Mutating an antibody Fv against a bacterial protein

The target is a bacterial carboxymuconolactone decarboxylase-like domain-containing protein: MPRVSYVHGCAKNNLINKLFGFVWSEGVIPDKTRSLITIAILASLKASQELKGHVRGALRNGCTVEEIQDVLLHCTVYCGAPAGLEAFRAANEVIQTWLASENDA

The starting Fv, numbered sequentially along each chain: VH: QVQLVQSGAEVKKPGSSVKVSCKASGYTITFYFMHWVRQAPGQGLEWIGWIYPGTGITEYNEKFKGKATITADESTNTAYMELSSLRSEDTAVYYCARALEPLGFDYWGQGTLVTVSS VL: DIQMTQSPSTLSASVGDRVTITCRSSQSLLSKYGDNYLEWYQQKPGKAPKLLIYKASKLESGVPARFSGSGSGTEFTLTISSLQPDDFATYYCFQSYSPRGTFGQGTKVEVK

Computed backbone of the complex, before any changes:
Amino acid sequence: MPRVSYVHGCAKNNLINKLFGFVWSEGVIPDKTRSLITIAILASLKASQELKGHVRGALRNGCTVEEIQDVLLHCTVYCGAPAGLEAFRAANEVIQTWLASENDA
Amino acid sequence: QVQLVQSGAEVKKPGSSVKVSCKASGYTITFYFMHWVRQAPGQGLEWIGWIYPGTGITEYNEKFKGKATITADESTNTAYMELSSLRSEDTAVYYCARALEPLGFDYWGQGTLVTVSS
Amino acid sequence: DIQMTQSPSTLSASVGDRVTITCRSSQSLLSKYGDNYLEWYQQKPGKAPKLLIYKASKLESGVPARFSGSGSGTEFTLTISSLQPDDFATYYCFQSYSPRGTFGQGTKVEVK
Repeated sequence: MPRVSYVHGCAKNNLINKLFGFVWSEGVIPDKTRSLITIAILASLKASQELKGHVRGALRNGCTVEEIQDVLLHCTVYCGAPAGLEAFRAANEVIQTWLASENDA
Repeated sequence: QVQLVQSGAEVKKPGSSVKVSCKASGYTITFYFMHWVRQAPGQGLEWIGWIYPGTGITEYNEKFKGKATITADESTNTAYMELSSLRSEDTAVYYCARALEPLGFDYWGQGTLVTVSS
Repeated sequence: DIQMTQSPSTLSASVGDRVTITCRSSQSLLSKYGDNYLEWYQQKPGKAPKLLIYKASKLESGVPARFSGSGSGTEFTLTISSLQPDDFATYYCFQSYSPRGTFGQGTKVEVK
């Protein structure tokens, strides 16, 4: 099914359901990139509890710690320091746990 | 610590309905998929559907359309599944499970046995 | 909907055996970027399932290294390199490629 026809021609609720599946499995942006975008969205929304799960998800999708930190640095500049620092604090908890588990493996 | 705690076992008569709850703690349900899965006695796992609570969007296994209704309440951090017009074939353990698609169901509820008998 | 078929339905094995379970899908589960959206779950009686493998071959945290996943497209394999007493259980594949996910029918691994 063409993506363009999905966006332009479909009823709103049915389109959104198909786009959700299409975004992850048949989308043009790699899973890695989608995880980084999601982290930036959650940082901008100051959704720090939700951010923790998505930081772990990004690492599981193959994002590096450096890539995640760079995204949060970007958010600090463009969303403001309070949002960026809160996001960094939450993300660092997950990153430290992840790095500890890698060393123990 | 992420935990999913489901409501207790139910015994129901045919034709009635049941609403199973799945209360999440240790995270906020808004940006994670919540799936429902059933398992009839001696049978395999059967996917029912999911909800994305942040948008309210749902998807269902075609078999369960009209049978199951999945909802969520962000204010109580709880997902729900209601089964209508219960029949003996609906006797099963019902699980909720969290997903960050496509990274699998990383946390599961303990299951809720729903027994439908006359 | 995507159909998922496991084989065998039941498998008798001894501790130390190499165990192989196969899962076939009616459509390709391969994304444009080379990821296969296939998962493996373990379930013991009276317990919720447990995630073993995601994206066909990635081992979930805390899962023993004797478990591995392989395959691509429409055919996938779960392998237990040396069966342990804790591994007698039922195993399910699940496709997450479609918004409507599907389990395989399960494979029970039981003591010989």

All structures and binding effects here are computed predictions, not measurements.

1. Q: Heavy Y52 rests on target F20, light Y33 in CDR-L1 lies along target V28 to P30, and light S98 has no steady partner. Does heavy Y52->F / light Y33->H / light S98->Y cost any binding? A: No, predicted binding improves, and this variant becomes the incumbent. Heavy F52 keeps its contact, light H33 hydrogen-bonds to target D31 and the W24 backbone, and light Y98 reaches target F22. Either the polar bonds or the added aromatic contact may help.

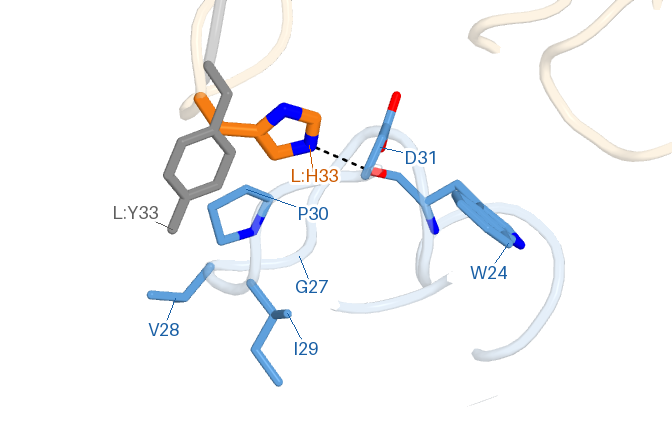
Light Y33->H beside target W24, P30 and D31, with the old side chain gray, the new orange and the target blue. These views use one predicted model apiece and draw its polar contacts as dashes; the text counts only contacts that most of the models share.

2. Q: Heavy T28 touches target E50, light H33 bonds to target W24 and D31, and light D35 sits near that same acidic D31. Does heavy T28->S / light H33->N / light D35->N enhance affinity over the incumbent? A: No, predicted affinity is greatly diminished. No reliable pose emerges, so contacts cannot identify the cause.

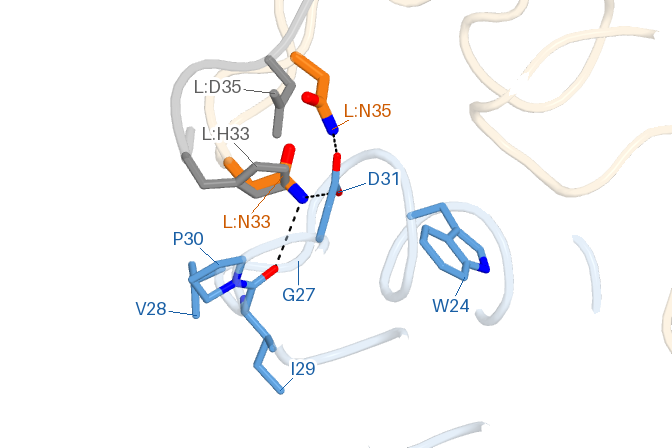
Light H33->N / D35->N near target W24, P30 and D31.

3. Q: Light S31 grazes target S25, framework light Y54 leans on target R60, and light Y98 meets target F22. Could light S31->Y / Y54->K / Y98->R weaken the interaction? A: Yes, it likely weakens it severely. The complex cannot be modelled with confidence. Lysine beside arginine and the loss of two aromatic contacts are plausible but unseparated causes.

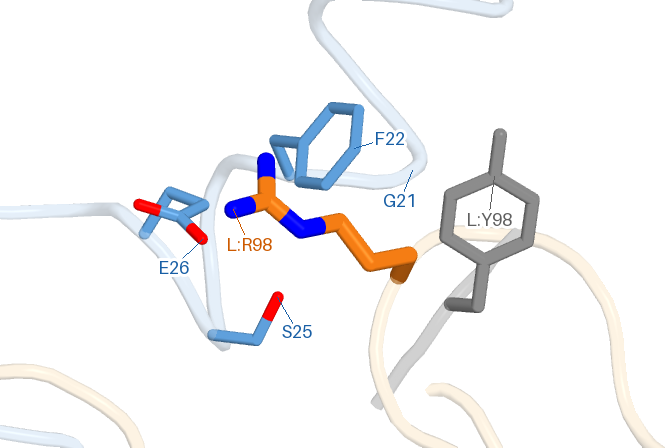
Light Y98->R, laid onto the earlier design's pose, near target F22 and S25.

4. Q: Heavy D106 in CDR-H3 only just reaches target R56 and R60. How would you describe the impact of heavy D106->E on binding? A: Negligible, most likely, so the incumbent stays. The longer acid forms salt bridges with both arginines, but the cost of shedding water may offset them.

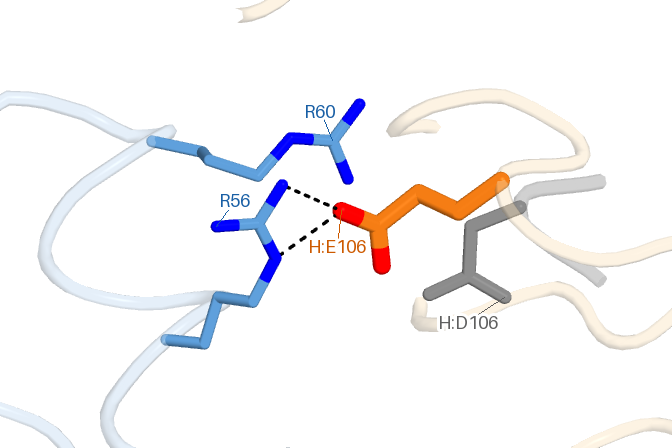
Heavy D106->E with target R56 and R60.

5. Q: Heavy T28 touches target E50, heavy L100 touches target H54, and light K32 skims target S25 to G27. What does heavy T28->L / heavy L100->I / light K32->R do to target engagement? A: It probably strengthens it, making this the incumbent. Heavy L28 adds target Q49, heavy I100 adds target G53, and light R32 meets target V28. Light H33 switches its hydrogen bonds to the backbone of target G27 and V28. Broader packing may explain the shared gain.

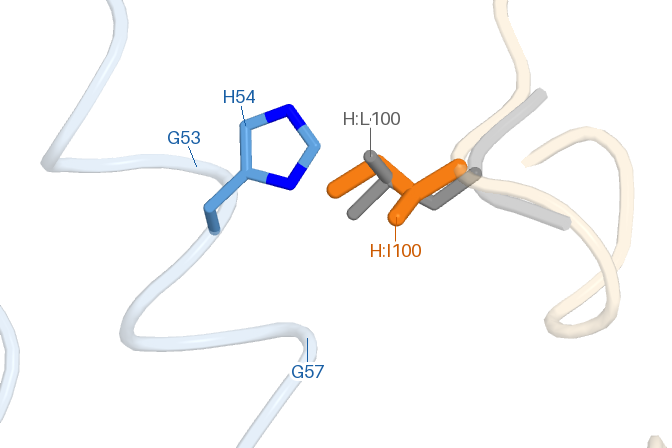
Heavy L100->I with target G53, H54 and G57.

6. Q: Heavy I57 in CDR-H2 contacts target I16. Does heavy I57->V strengthen the binder's hold? A: No, predicted binding stays roughly where it was, and the mutation is not kept. Valine settles against target N17 and F20, apparently exchanging one small contact patch for another.

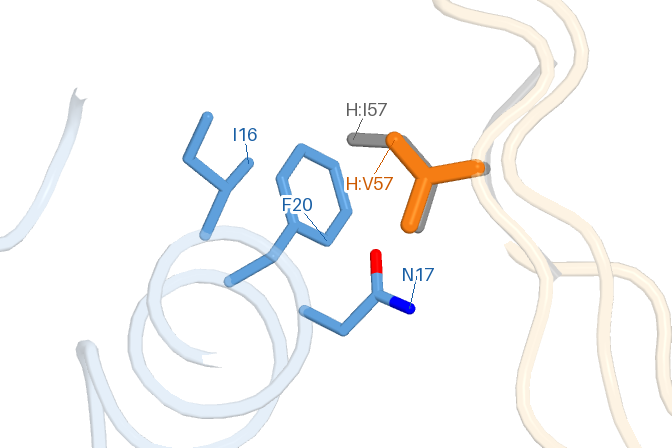
Heavy I57->V with target I16, N17 and F20.

7. Q: Heavy F31 lies against target L42 and E50, heavy E59 brushes target N17, and heavy D106 brushes target R56 and R60. Does heavy F31->Y / E59->D / D106->E cost any binding? A: No, predicted binding holds level, leaving the incumbent in place. Heavy Y31 adds target A47, heavy D59 moves against target N17, and heavy E106 bridges both arginines, all without evident benefit.

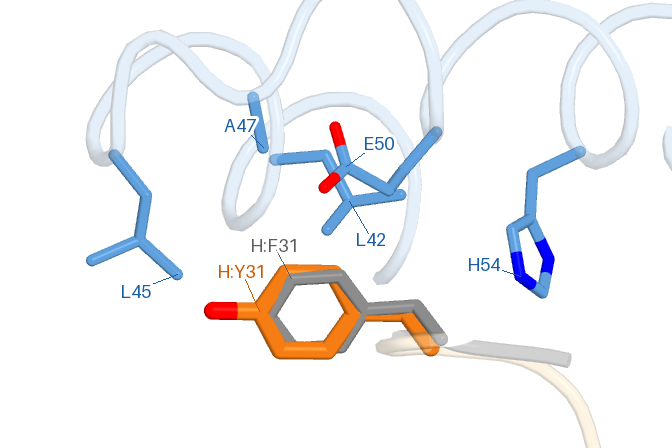
Heavy F31->Y with target L42, A47 and E50.

8. Q: Heavy I57 touches target I16, while heavy E59, E101 and D106 only graze target N17, W24 and the R56/R60 pair, respectively. Does heavy I57->V / E59->D / E101->A / D106->E enhance affinity? A: Yes, predicted affinity is enhanced, and all four carry forward. Heavy V57 spans target I16, N17 and F20, heavy D59 hydrogen-bonds to target N17, and heavy E106 pairs with target R60. Heavy A101 still only grazes target W24. Removing an unpaired charge there may help, but this mutation is never tested alone.

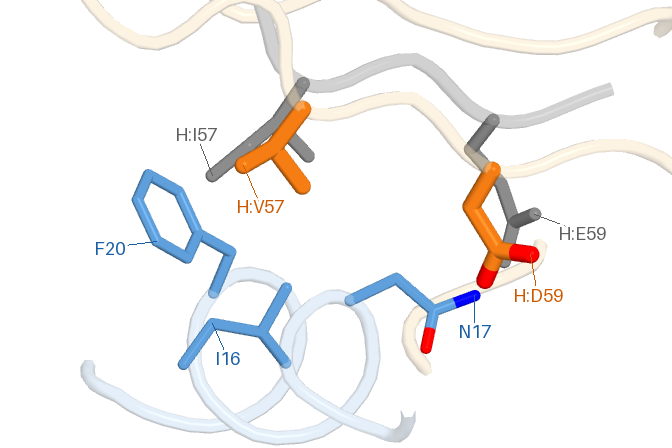
Heavy I57->V / E59->D with target I16, N17 and F20.

9. Q: Heavy F31 contacts target L42 and E50, heavy Y107 has no steady partner, and light Y97 covers target F22, S25 and E26. Could heavy F31->T / heavy Y107->H / light Y97->M weaken the interaction? A: Yes, it likely weakens it greatly. Heavy T31 gains a hydrogen bond to target H54 but loses target L42, light M97 keeps only target S25, and heavy H107 makes no contact. Losing two interface rings is a plausible cause.

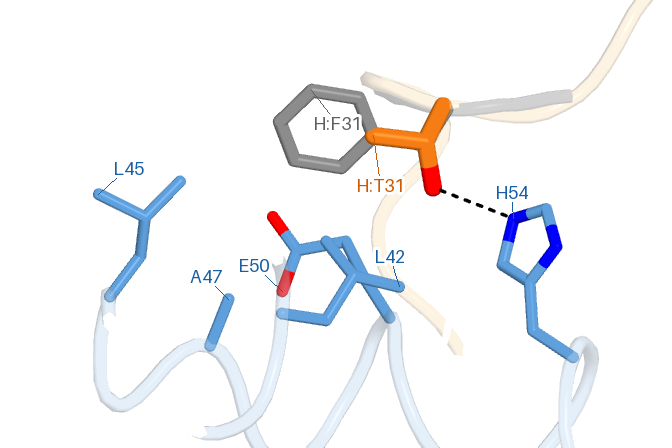
Heavy F31->T with target L42, E50 and H54.

10. Q: In the incumbent, light H33 rests on target P30. How would you describe the impact of light H33->Y? A: Negative, most likely, so histidine stays. Tyrosine contacts more of the target loop, V28 to P30, yet light R32 loses its bond to the target E26 backbone and light Y37 leaves target W24. The larger ring may unsettle its CDR-L1 neighbours.

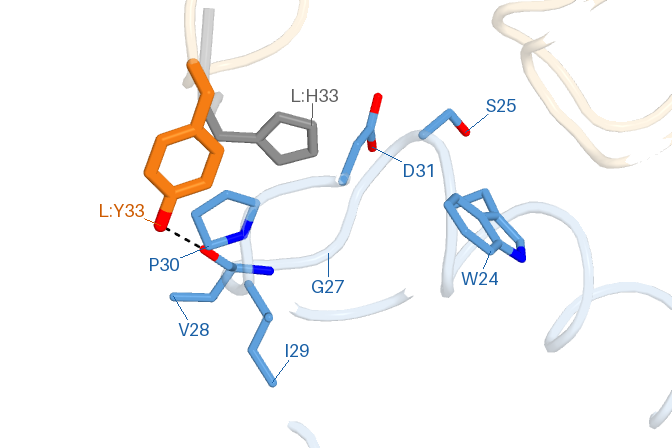
Light H33->Y with target V28, I29 and P30.

11. Q: Heavy Y32 bonds to the backbone of target E50 and G53, heavy Y107 has no steady partner, and light Y37 bonds to target W24 and D31. What does heavy Y32->A / heavy Y107->W / light Y37->N do to engagement? A: It probably weakens it. Heavy A32 and W107 make no lasting contact, and light N37 merely grazes target S25. The short replacements presumably cannot supply the tyrosines' packing and hydrogen bonds.

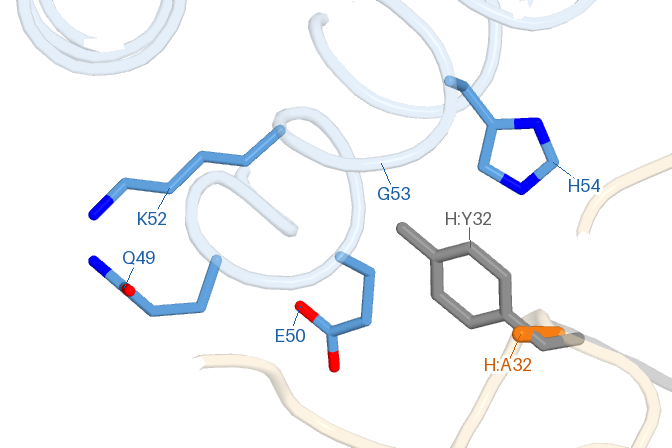
Heavy Y32->A with target E50, G53 and H54.

12. Q: Heavy F31 contacts target L42 and E50, and its backbone bonds to target H54. Does heavy F31->Y alone strengthen the hold? A: No, predicted binding is about unchanged, and phenylalanine stays. Tyrosine makes the same contacts, suggesting that the ring does the work and the hydroxyl is simply tolerated.

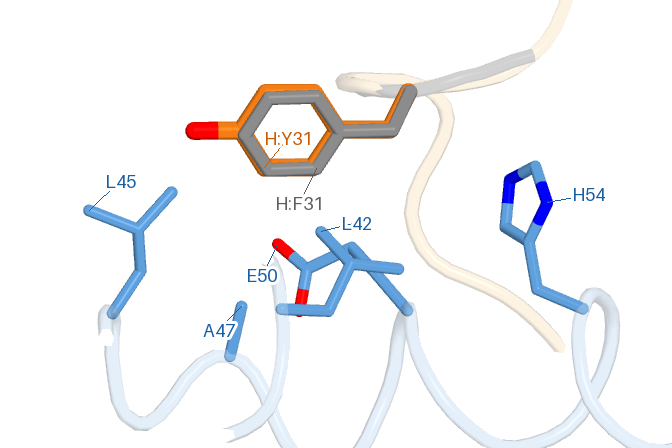
Heavy F31->Y with target L42, E50 and H54.

13. Q: Heavy L103 in CDR-H3 nestles against target G57, R60 and N61, with a backbone bond to that arginine. Does heavy L103->W cost any binding? A: Yes, a great deal of predicted binding is lost. Tryptophan keeps no steady target contact, probably because it is too bulky for the spot leucine fills.

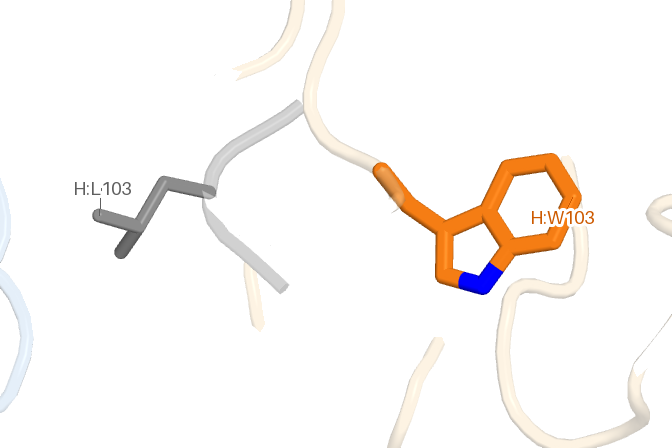
Heavy L103->W, with the old binder laid onto the new pose and no target residue near enough to draw.

14. Q: Heavy P102 in CDR-H3 sits against target W24. Does heavy P102->S enhance affinity? A: Yes, predicted affinity is enhanced, and this variant becomes the incumbent. Serine itself has no steady partner, but light Y37 shifts its packing from target W24 to D31, and light Y98 gains a backbone bond to target S25. The benefit seems indirect, perhaps from a less constrained loop.

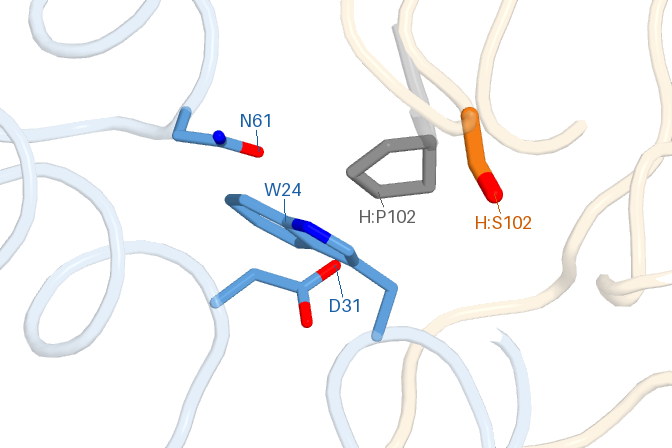
Heavy P102->S near target W24, D31 and N61.

15. Q: Heavy F31 contacts target L42 and E50, heavy E106 bridges target R56 and R60, and light R32 and H33 bond to the target backbone from E26 to V28. Could heavy F31->Y / heavy E106->D / light R32->K / light H33->Y weaken the interaction? A: Yes, it likely does, and the incumbent stays. Heavy Y31 keeps its contacts, but heavy D106 loses the salt bridges, light K32 loses its hydrogen bond, and light Y33 loses the bond to target G27. Light H33->Y is unfavorable alone, so it probably contributes.

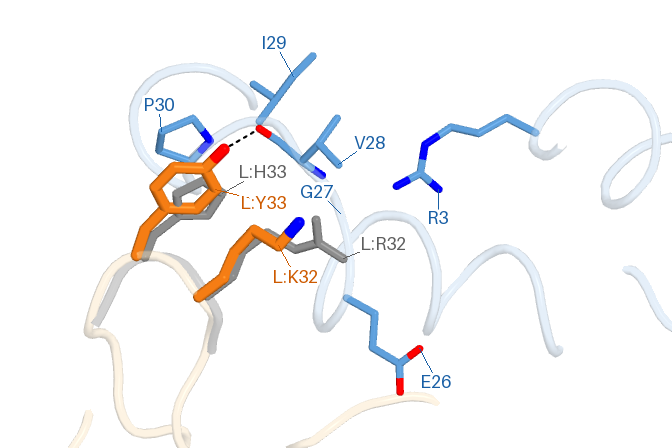
Light R32->K / H33->Y along target E26 to P30.

16. Q: Heavy L103 still lies against target G57, R60 and N61. How would you describe the impact of heavy L103->I? A: Strongly negative, most likely. Isoleucine keeps the same partners, and the few contacts lost elsewhere hardly explain so large a drop. Branching next to the backbone may fit this site poorly.

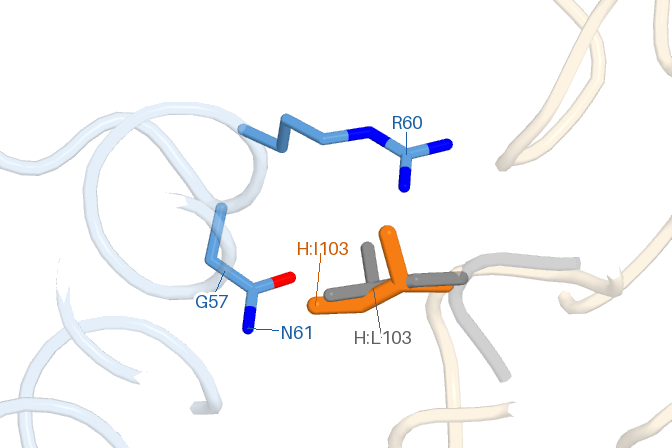
Heavy L103->I with target G57, R60 and N61.

The best design is variant 14, which also carries the mutations of variants 1, 5 and 8 and is predicted to bind far better than the start: VH: QVQLVQSGAEVKKPGSSVKVSCKASGYLITFYFMHWVRQAPGQGLEWIGWIFPGTGVTDYNEKFKGKATITADESTNTAYMELSSLRSEDTAVYYCARAIASLGFEYWGQGTLVTVSS VL: DIQMTQSPSTLSASVGDRVTITCRSSQSLLSRHGDNYLEWYQQKPGKAPKLLIYKASKLESGVPARFSGSGSGTEFTLTISSLQPDDFATYYCFQSYYPRGTFGQGTKVEVK

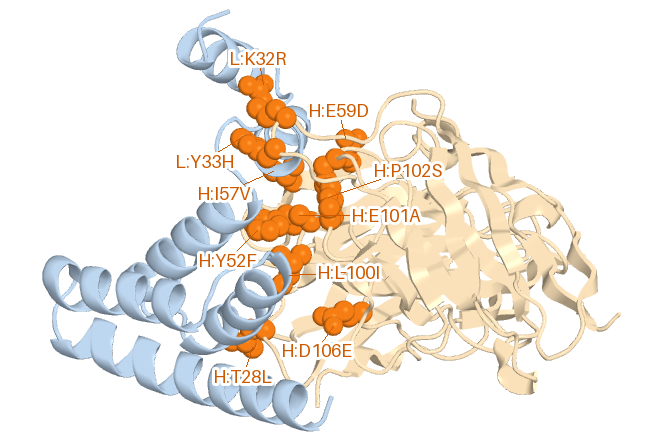
The final complex, with the target pale blue, the binder pale orange and side chains that differ from the start as orange spheres.

What does this target want? The predictions favor leucine at heavy 103, against target G57, R60 and N61, where both a bulkier residue and an isomer fare much worse. They prefer histidine to tyrosine at light 33, beside the target's G27 to P30 loop, and serine to proline at heavy 102.

Aromatic rings appear to carry much of the interface, although their removal is tested only in combinations. Heavy F31 (or Y) and Y32 face target L42 and the E50 to H54 stretch, while light Y37 and Y97 face target W24 to E26 and D31. Heavy F33, W50 and F52 surround target F20, and a small aliphatic residue at heavy 57 suits target I16.

Charges are complementary where heavy E106 and light E60 meet target R60 and light K55 meets target D31, though the heavy 106 salt bridges alone bring no predicted gain. The predictions argue against reshaping heavy L103, replacing interface rings with small or flexible side chains, and assuming that more contacts mean tighter binding.